Student: How does a nanobody hold a mostly helical site that mixes greasy side chains with charges of both signs? The target is a bacterial PadR family transcriptional regulator.

Target: MIRDFFLGFIRIHVLHHAAEHPVYGLSLIEELRRHGYALSPGTLYPILHGLAEAGYLRLEKRVVGGRVRKYYTSTARGRRALAAARTQITELVREVLGPPPQPSSPPLPSRPASRGVRGRRYRRGATRR

Starting nanobody: EVQLVESGGGLVQTGDSLRLSCAASGSVSSDDTMAWFRQAPGKQRELVARVDDEGKTYYADFAKVRFTISRDTAKQTVYLQMSSLRPEDTAVYYCAVLNLLRNYWGQGTQVTVSS

Predicted starting complex, target first:
Amino acid sequence: MIRDFFLGFIRIHVLHHAAEHPVYGLSLIEELRRHGYALSPGTLYPILHGLAEAGYLRLEKRVVGGRVRKYYTSTARGRRALAAARTQITELVREVLGPPPQPSSPPLPSRPASRGVRGRRYRRGATRR
Amino acid sequence: EVQLVESGGGLVQTGDSLRLSCAASGSVSSDDTMAWFRQAPGKQRELVARVDDEGKTYYADFAKVRFTISRDTAKQTVYLQMSSLRPEDTAVYYCAVLNLLRNYWGQGTQVTVSS
């Protein structure tokens, strides 16, 4: 299977939930399971740590029931990244997963740039500028 | 695809300075964060510093006084200036490009600080 693809979806899910309210590891494992992702703490906690290291999440320690618990909230950078990802996901769904008789979506705003050499004007969810 | 090439590592003595550089080839998005990490033998890899697309920097506590990260966006290059080096700074230093969907890593460059 496409491990990098799977991990990318999990990162987007984590940012989505962290933007709605503070989250912690166990709550995310339970939430992701409801969406069909069976993750262990050994897989999820490195993802949370990495998103915080990249500046998309902020770690916040709270005392809950006499114990310190690590909560994660989204940062402004994380919210911007999530918004850009939502735009690309919407284009992907419309282009690849839309049913044949369904009317086309209205024209989308200009797409976010790709990671190509180049500029963000060629296809694939693709380069920007 | 992004390829990262680090340079500037080596063997130095306590108190020396060293400048690491990392050139990215390929597509680095303007909204990507560039970073340096390090990994000493037997330890987990740890963030040293990062600089985002707006030039805002973040440093680990051990790096705040002695290390400076900077980037040249036109050259797609990130630098780590290390001053007053100590034996505990001995590690493999990794350049990274961080974005939401995946991270890109260089092969690493060894920095060894002798007493």
């Amino acid at each position: 299977m496409i491990r990098d693809f799977f991990l990318g979806f999990i990162r987007i899910h984590v940012l989505h939930h962290a933007a709605e309210h503070p989250v912690y590891g166990l709550s995310l494992i339970e939430e992701l399971r409801r969406h069909g992702y069976a993750l262990s703490p050994g897989t999820l906690y490195p993802i949370l740590h990495g998103l915080a290291e990249a500046g998309y999440l902020r770690l916040e320690k709270r005392v809950v029931g006499g114990r310190v618990r690590k909560y994660y909230t989204s940062t402004a950078r994380g919210r911007r990244a999530l918004a850009a990802a939502r735009t690309q996901i919407t284009e992907l769904v419309r282009e690849v997963l839309g049913p044949p008789p369904q009317p086309s979506s209205p024209p989308l705003p200009s797409r976010p740039a790709s990671r190509g050499v180049r500029g963000r004007r060629y296809r694939r969810g693709a380069t920007r500028r | 695809e992004v390829q990262l090439v680090e340079s500037g590592g080596g063997l130095v003595q306590t108190g020396d300075s060293l400048r690491l550089s990392c050139a990215a080839s390929g597509s680095v998005s303007s909204d990507d964060t560039m970073a340096w990490f390090r990994q000493a033998p037997g330890k987990q890899r740890e963030l040293v510093a990062r600089v985002d697309d707006e030039g805002k920097t973040y440093y680990a506590d051990f790096a705040k006084v002695r290390f400076t990260i900077s980037r040249d966006t036109a050259k797609q290059t990130v630098y780590l200036q290390m001053s007053s080096l100590r034996p505990e700074d001995t590690a493999v230093y990794y350049c990274a490009v961080l974005n939401l969907l995946r991270n890109y890593w260089g092969q690493g460059t060894q920095v060894t600080v002798s007493s």

Tutor: It has to cover nonpolar surface while giving nearby charges suitable partners. Every structure and binding effect here is computed, not measured. Numbering runs sequentially along each chain, with no antibody scheme. Edits are always in the binder, and each variant faces the reference, the best design so far.

Student: Does the binder bind better with S29V and L101P?

Tutor: No, it's predicted to be far worse. S29 in CDR1 has no lasting contact, but L101 in CDR3 rests against target G8 and I12, and its backbone hydrogen-bonds to target R11. The variant can't be placed reliably. Proline may distort the loop, though neither edit is isolated.

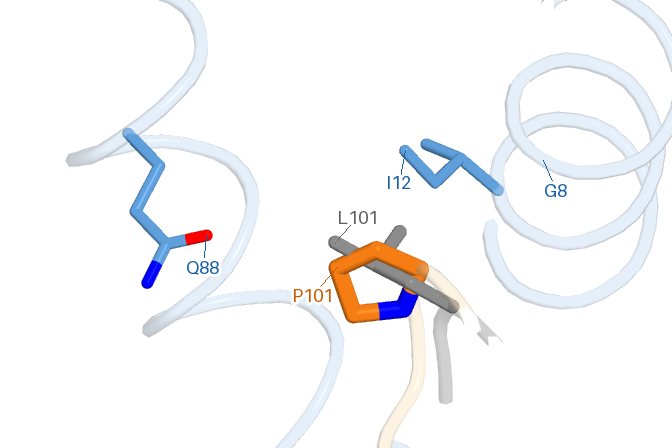
L101P near target G8, I12 and Q88, with the old side chain gray, the new one orange and target residues blue. Dashes in these pictures mark polar contacts in a single prediction; the text counts only contacts that most of the models share.

Student: What's the verdict on R50K?

Tutor: Unfavourable, with weaker predicted binding. R50 in CDR2 hydrogen-bonds to the target's E53 backbone and lies against its A54. Lysine leaves the placement uncertain, so charge alone seems insufficient; arginine's reach and flat tip may matter.

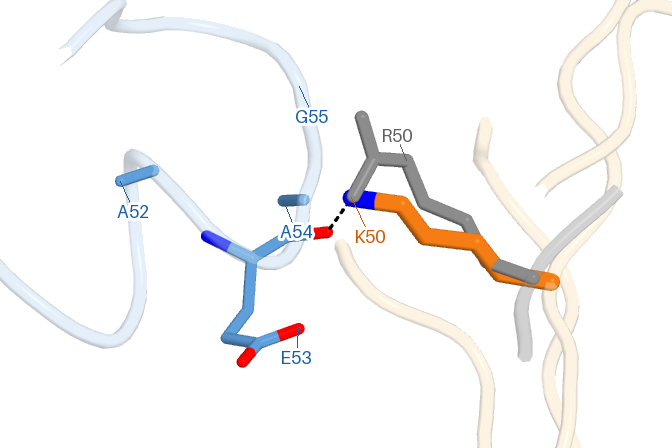
R50K beside target A52, E53, A54 and G55.

Student: What verdict would you give D53V?

Tutor: Unfavourable; modelled binding goes down. Binder D53 in CDR2 forms a salt bridge with target R77. Valine can't pair with that charge, which may be why no dependable binding mode emerges.

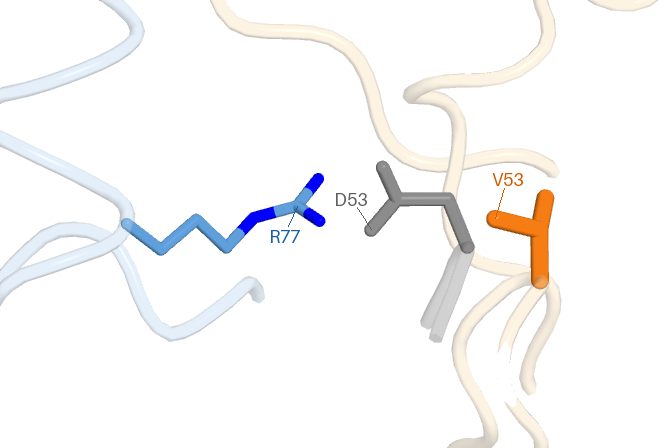
D53V with target R77.

Student: Does S30P improve binding?

Tutor: No, the prediction is about the same. Neither serine nor proline at this CDR1 position keeps hold of the target, so we stay with the starting design.

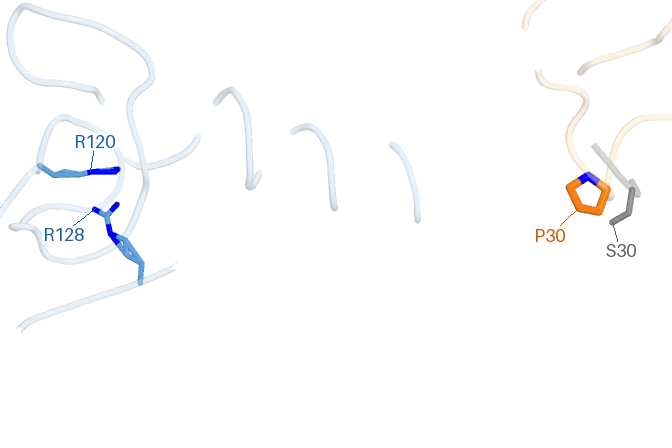
S30P with target R120 and R128.

Student: What's the verdict on R50F with N99I?

Tutor: Unfavourable, with much weaker predicted binding and no trustworthy placement. Phenylalanine can't supply R50's hydrogen bond to the target's E53 backbone, while N99 in CDR3 only grazes target Y56 to begin with. I suspect the lost arginine, but N99I could contribute.

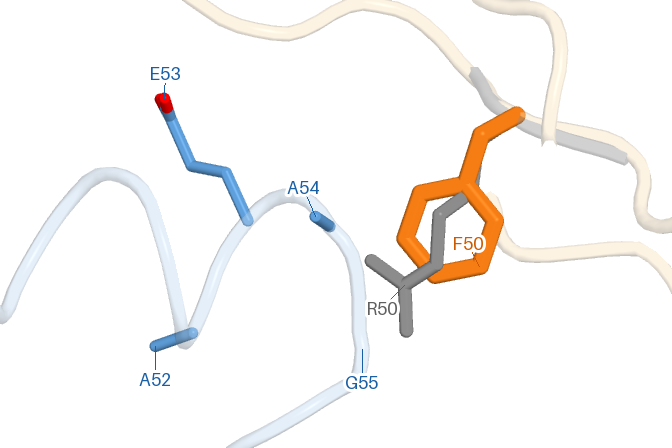
R50F, laid onto the earlier design's pose, near target A52, E53, A54 and G55.

Student: How would you judge L98V?

Tutor: Unfavourable; computed binding drops. L98 in CDR3 sits against target A54, and with valine the complex becomes uncertain. A shorter, beta-branched side chain may not reach so small a partner.

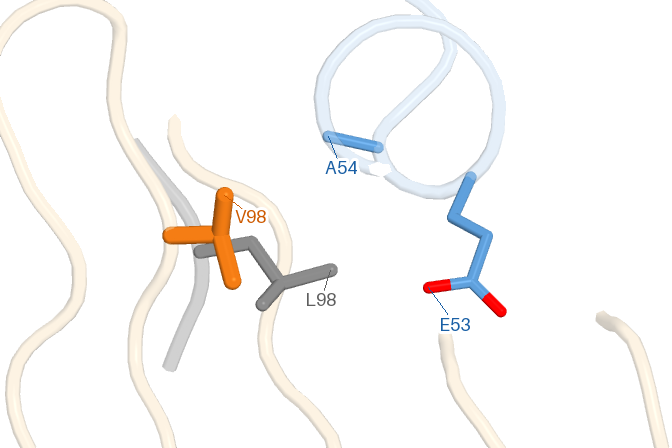
L98V near target E53 and A54.

Student: Is binding better with N103R?

Tutor: Yes, far better in the prediction. N103 in CDR3 has no persistent partner, whereas arginine forms a salt bridge with target E53. The binder shifts: R50 gains a hydrogen bond to the target's A52 backbone, L100 stops nestling against target R11 and A81, and L101 leaves target I12. The charge pair plausibly outweighs those losses. This becomes the reference.

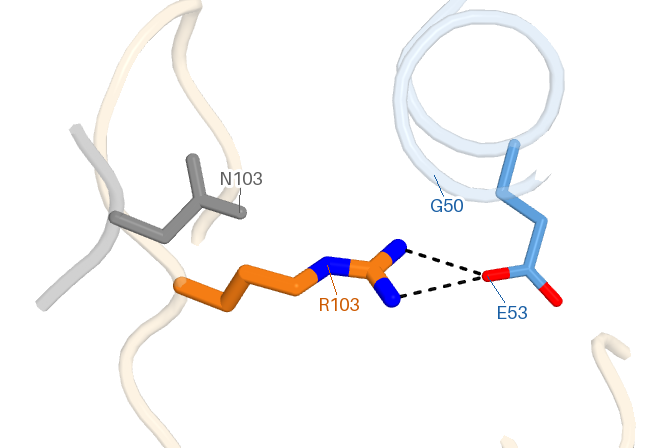
N103R with target G50 and E53.

Student: What's the verdict on G55D?

Tutor: Neutral. Predicted binding is unchanged. The binder's G55 in CDR2 doesn't engage the target, and neither does aspartate, so the edit isn't kept.

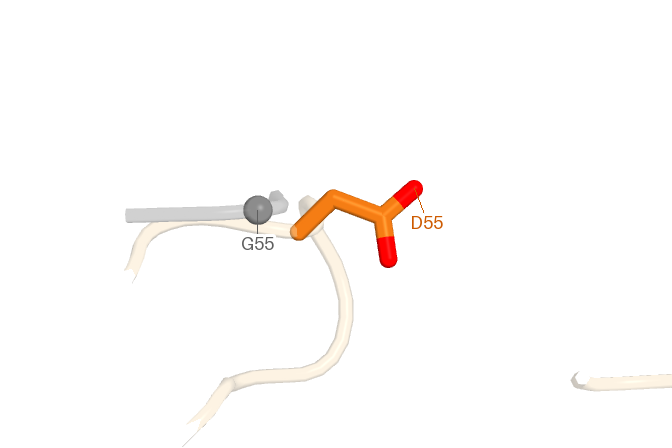
G55D, with no target residue close enough to draw.

Student: What verdict would you give R103G?

Tutor: Unfavourable; modelled binding falls. Glycine gives up the salt bridge to target E53 and offers nothing in its place, supporting the idea that this pairing matters.

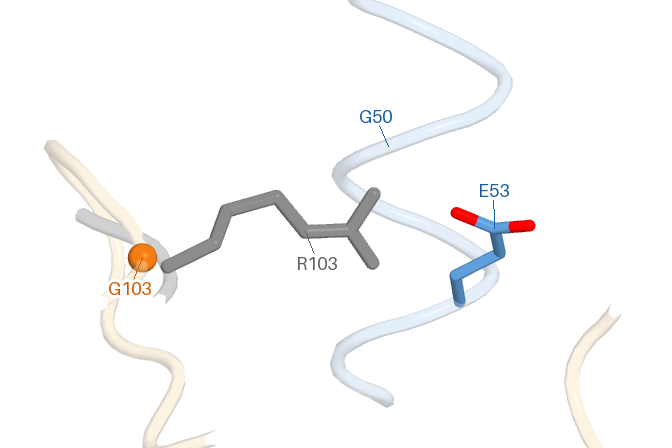
R103G near target G50 and E53.

Student: Does it bind better with D52E and L101F?

Tutor: Yes, it's expected to. In CDR2, D52 only brushes target R77, while the longer glutamate lies against it. L101 by now just skims target R11, whereas phenylalanine covers target G8 and I12. Glycine's lack of a side chain probably leaves room for the ring. The credit can't be divided, and both edits enter the reference.

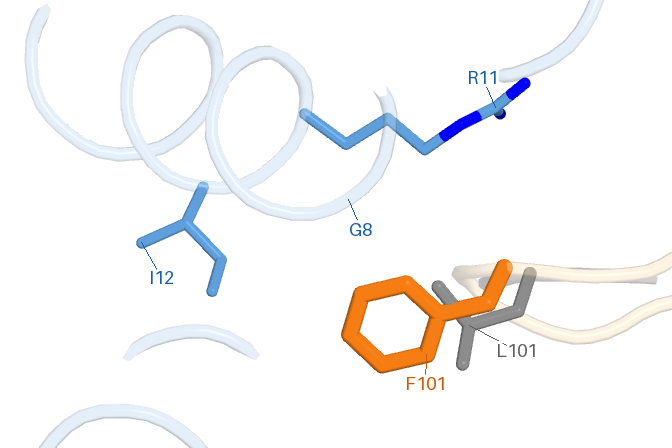
L101F with target G8, R11 and I12.

Student: What's the verdict on L100F with R103H?

Tutor: Unfavourable, with far weaker predicted binding. L100 in CDR3 lies against target L15 and Y56, its backbone hydrogen-bonding to target R11 and Y56. Phenylalanine spreads onto target R11, I12 and L51 too, but loses the Y56 bond. Histidine trades the salt bridge with target E53 for contact with target G50, including a hydrogen bond to its backbone.

The binder moves, bringing L98 against target E53 but taking R50 off target A54 and F101 off target I12. Either edit could be responsible; the ring's wider contact evidently doesn't rescue the pair.

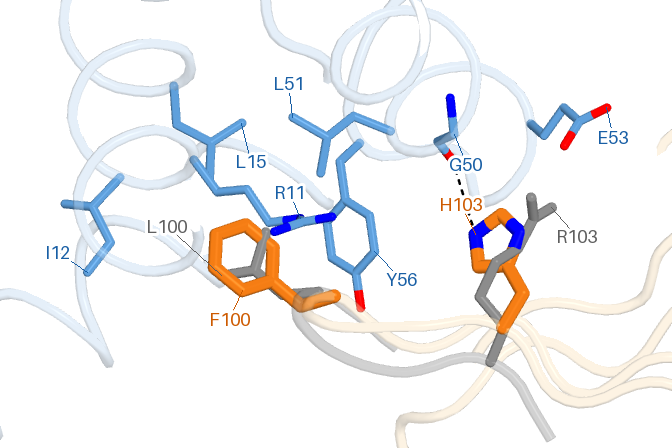
L100F and R103H among target R11, I12, L15, G50, L51, E53 and Y56.

Student: How would you rate G55D on the current reference?

Tutor: Neutral; computed binding is flat. Aspartate again finds no partner. R50 stops leaning on target E53, with no evident cost, and glycine stays.

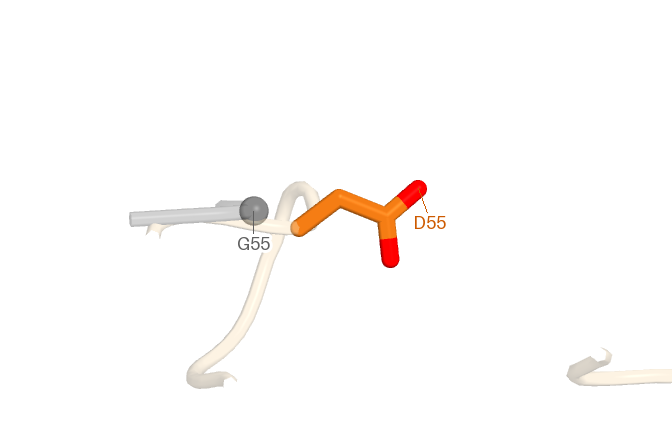
G55D, with no target residue near enough to show.

Student: Does T33A make it bind better?

Tutor: Yes, better by prediction. T33 in CDR1 hydrogen-bonds to target R77 and the target's A54 backbone; alanine merely grazes both. However, L98's backbone gains a hydrogen bond to R77. Perhaps the smaller side chain lets that arginine settle more favourably. A33 joins the reference.

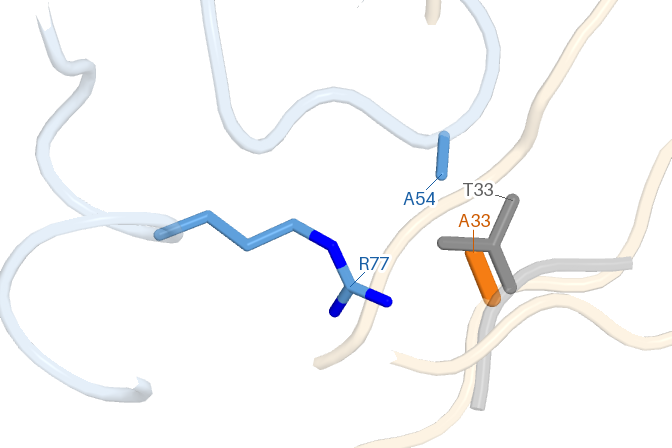
T33A beside target A54 and R77.

Student: What's the verdict on E52H?

Tutor: Unfavourable, with weaker modelled binding. Histidine lies against target R77 as glutamate does, but neighbouring binder D53 loses its salt bridges to target R77 and R80. Swapping an acid for a ring may disturb that charged cluster.

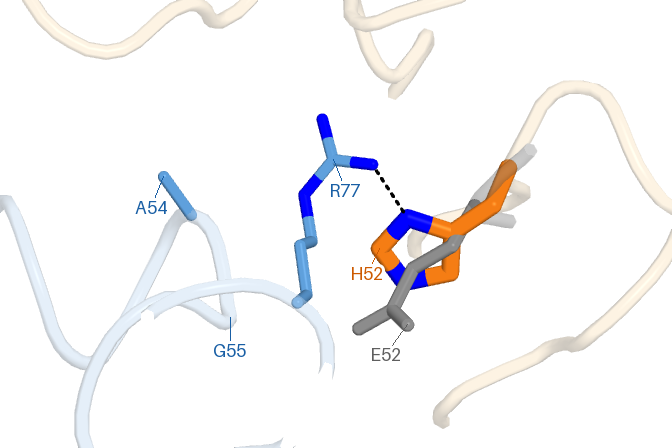
E52H near target A54, G55 and R77.

Student: What verdict would you give N99L with R103N?

Tutor: Unfavourable; predicted binding declines. N99 lightly touches target Y56 and R77, and leucine only Y56. Asparagine at 103 drops the salt bridge to target E53. The binder also shifts, and L98's backbone loses its bond to target R77. This fits the result with R103G, although N99L may share the blame.

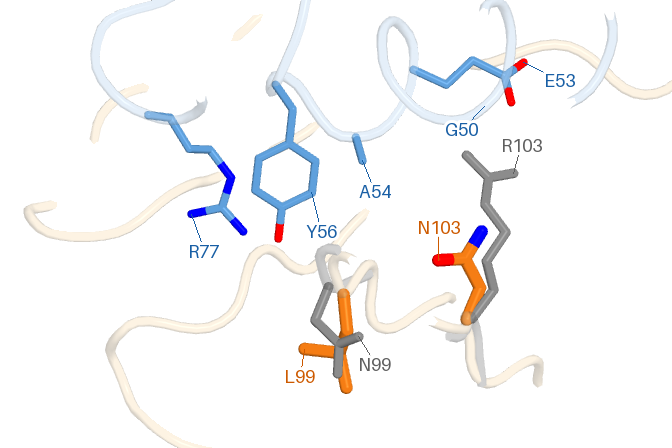
R103N and N99L with target G50, E53, A54, Y56 and R77.

Student: Is binding better with L98T and L100V?

Tutor: No, it's computed to be far worse. Threonine still meets target A54, but its backbone hydrogen bond moves from target R77 to Y56. Valine keeps target L15 and reaches target I12 and A81, but leaves Y56, its backbone bonding to target R11 instead.

Elsewhere, A33 settles against target A54, N99's backbone bonds to target R11, and F101 exchanges target G8 for A85. The shorter, beta-branched residues seem to reseat CDR3 less favourably, but their effects can't be separated.

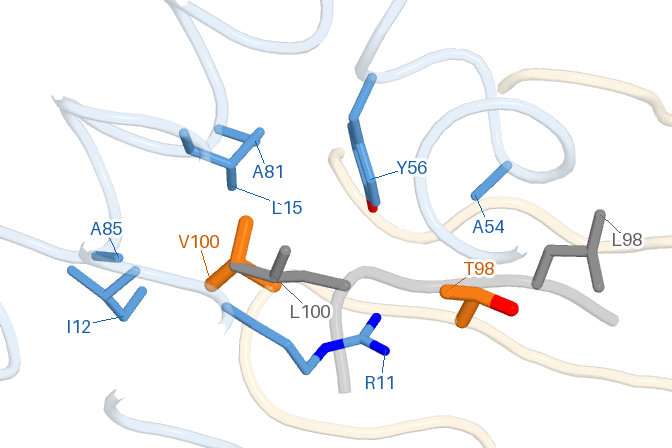
L100V and L98T among target R11, I12, L15, A54, Y56, A81 and A85.

Student: Which design comes out best overall?

Tutor: The one carrying T33A, D52E, L101F and N103R. It's predicted to bind far better than the start, with moderate confidence in its interface.

Final nanobody: EVQLVESGGGLVQTGDSLRLSCAASGSVSSDDAMAWFRQAPGKQRELVARVEDEGKTYYADFAKVRFTISRDTAKQTVYLQMSSLRPEDTAVYYCAVLNLFRRYWGQGTQVTVSS

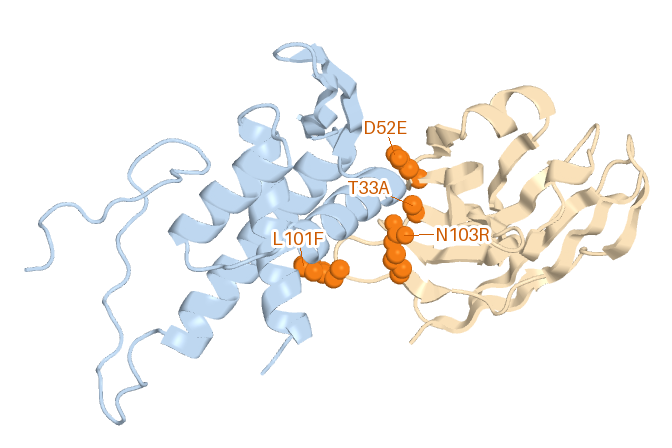
The final complex, with the target pale blue, the binder pale orange and side chains that differ from the start as orange spheres.

Student: So what does this target want from a binder?

Tutor: The predictions favour arginines at binder 50 and 103, engaging target E53's backbone and charge respectively, with framework F37 resting against it. Around target R77 and R80, they favour aspartate at 53, glutamate over histidine at 52, and a small alanine at 33.

CDR3 supplies the nonpolar cover: L98 on target A54, L100 on target L15 and Y56, and F101 on target G8 and I12, though that ring's benefit isn't isolated. The edits at binder 30 and 55 make little difference, and binder K56 remains near the like-charged target R58, untested.

The predictions argue against replacing either arginine, removing the acids or shortening L98. Proline at 101 and a different size at 100 also look risky, though they appear only in paired edits.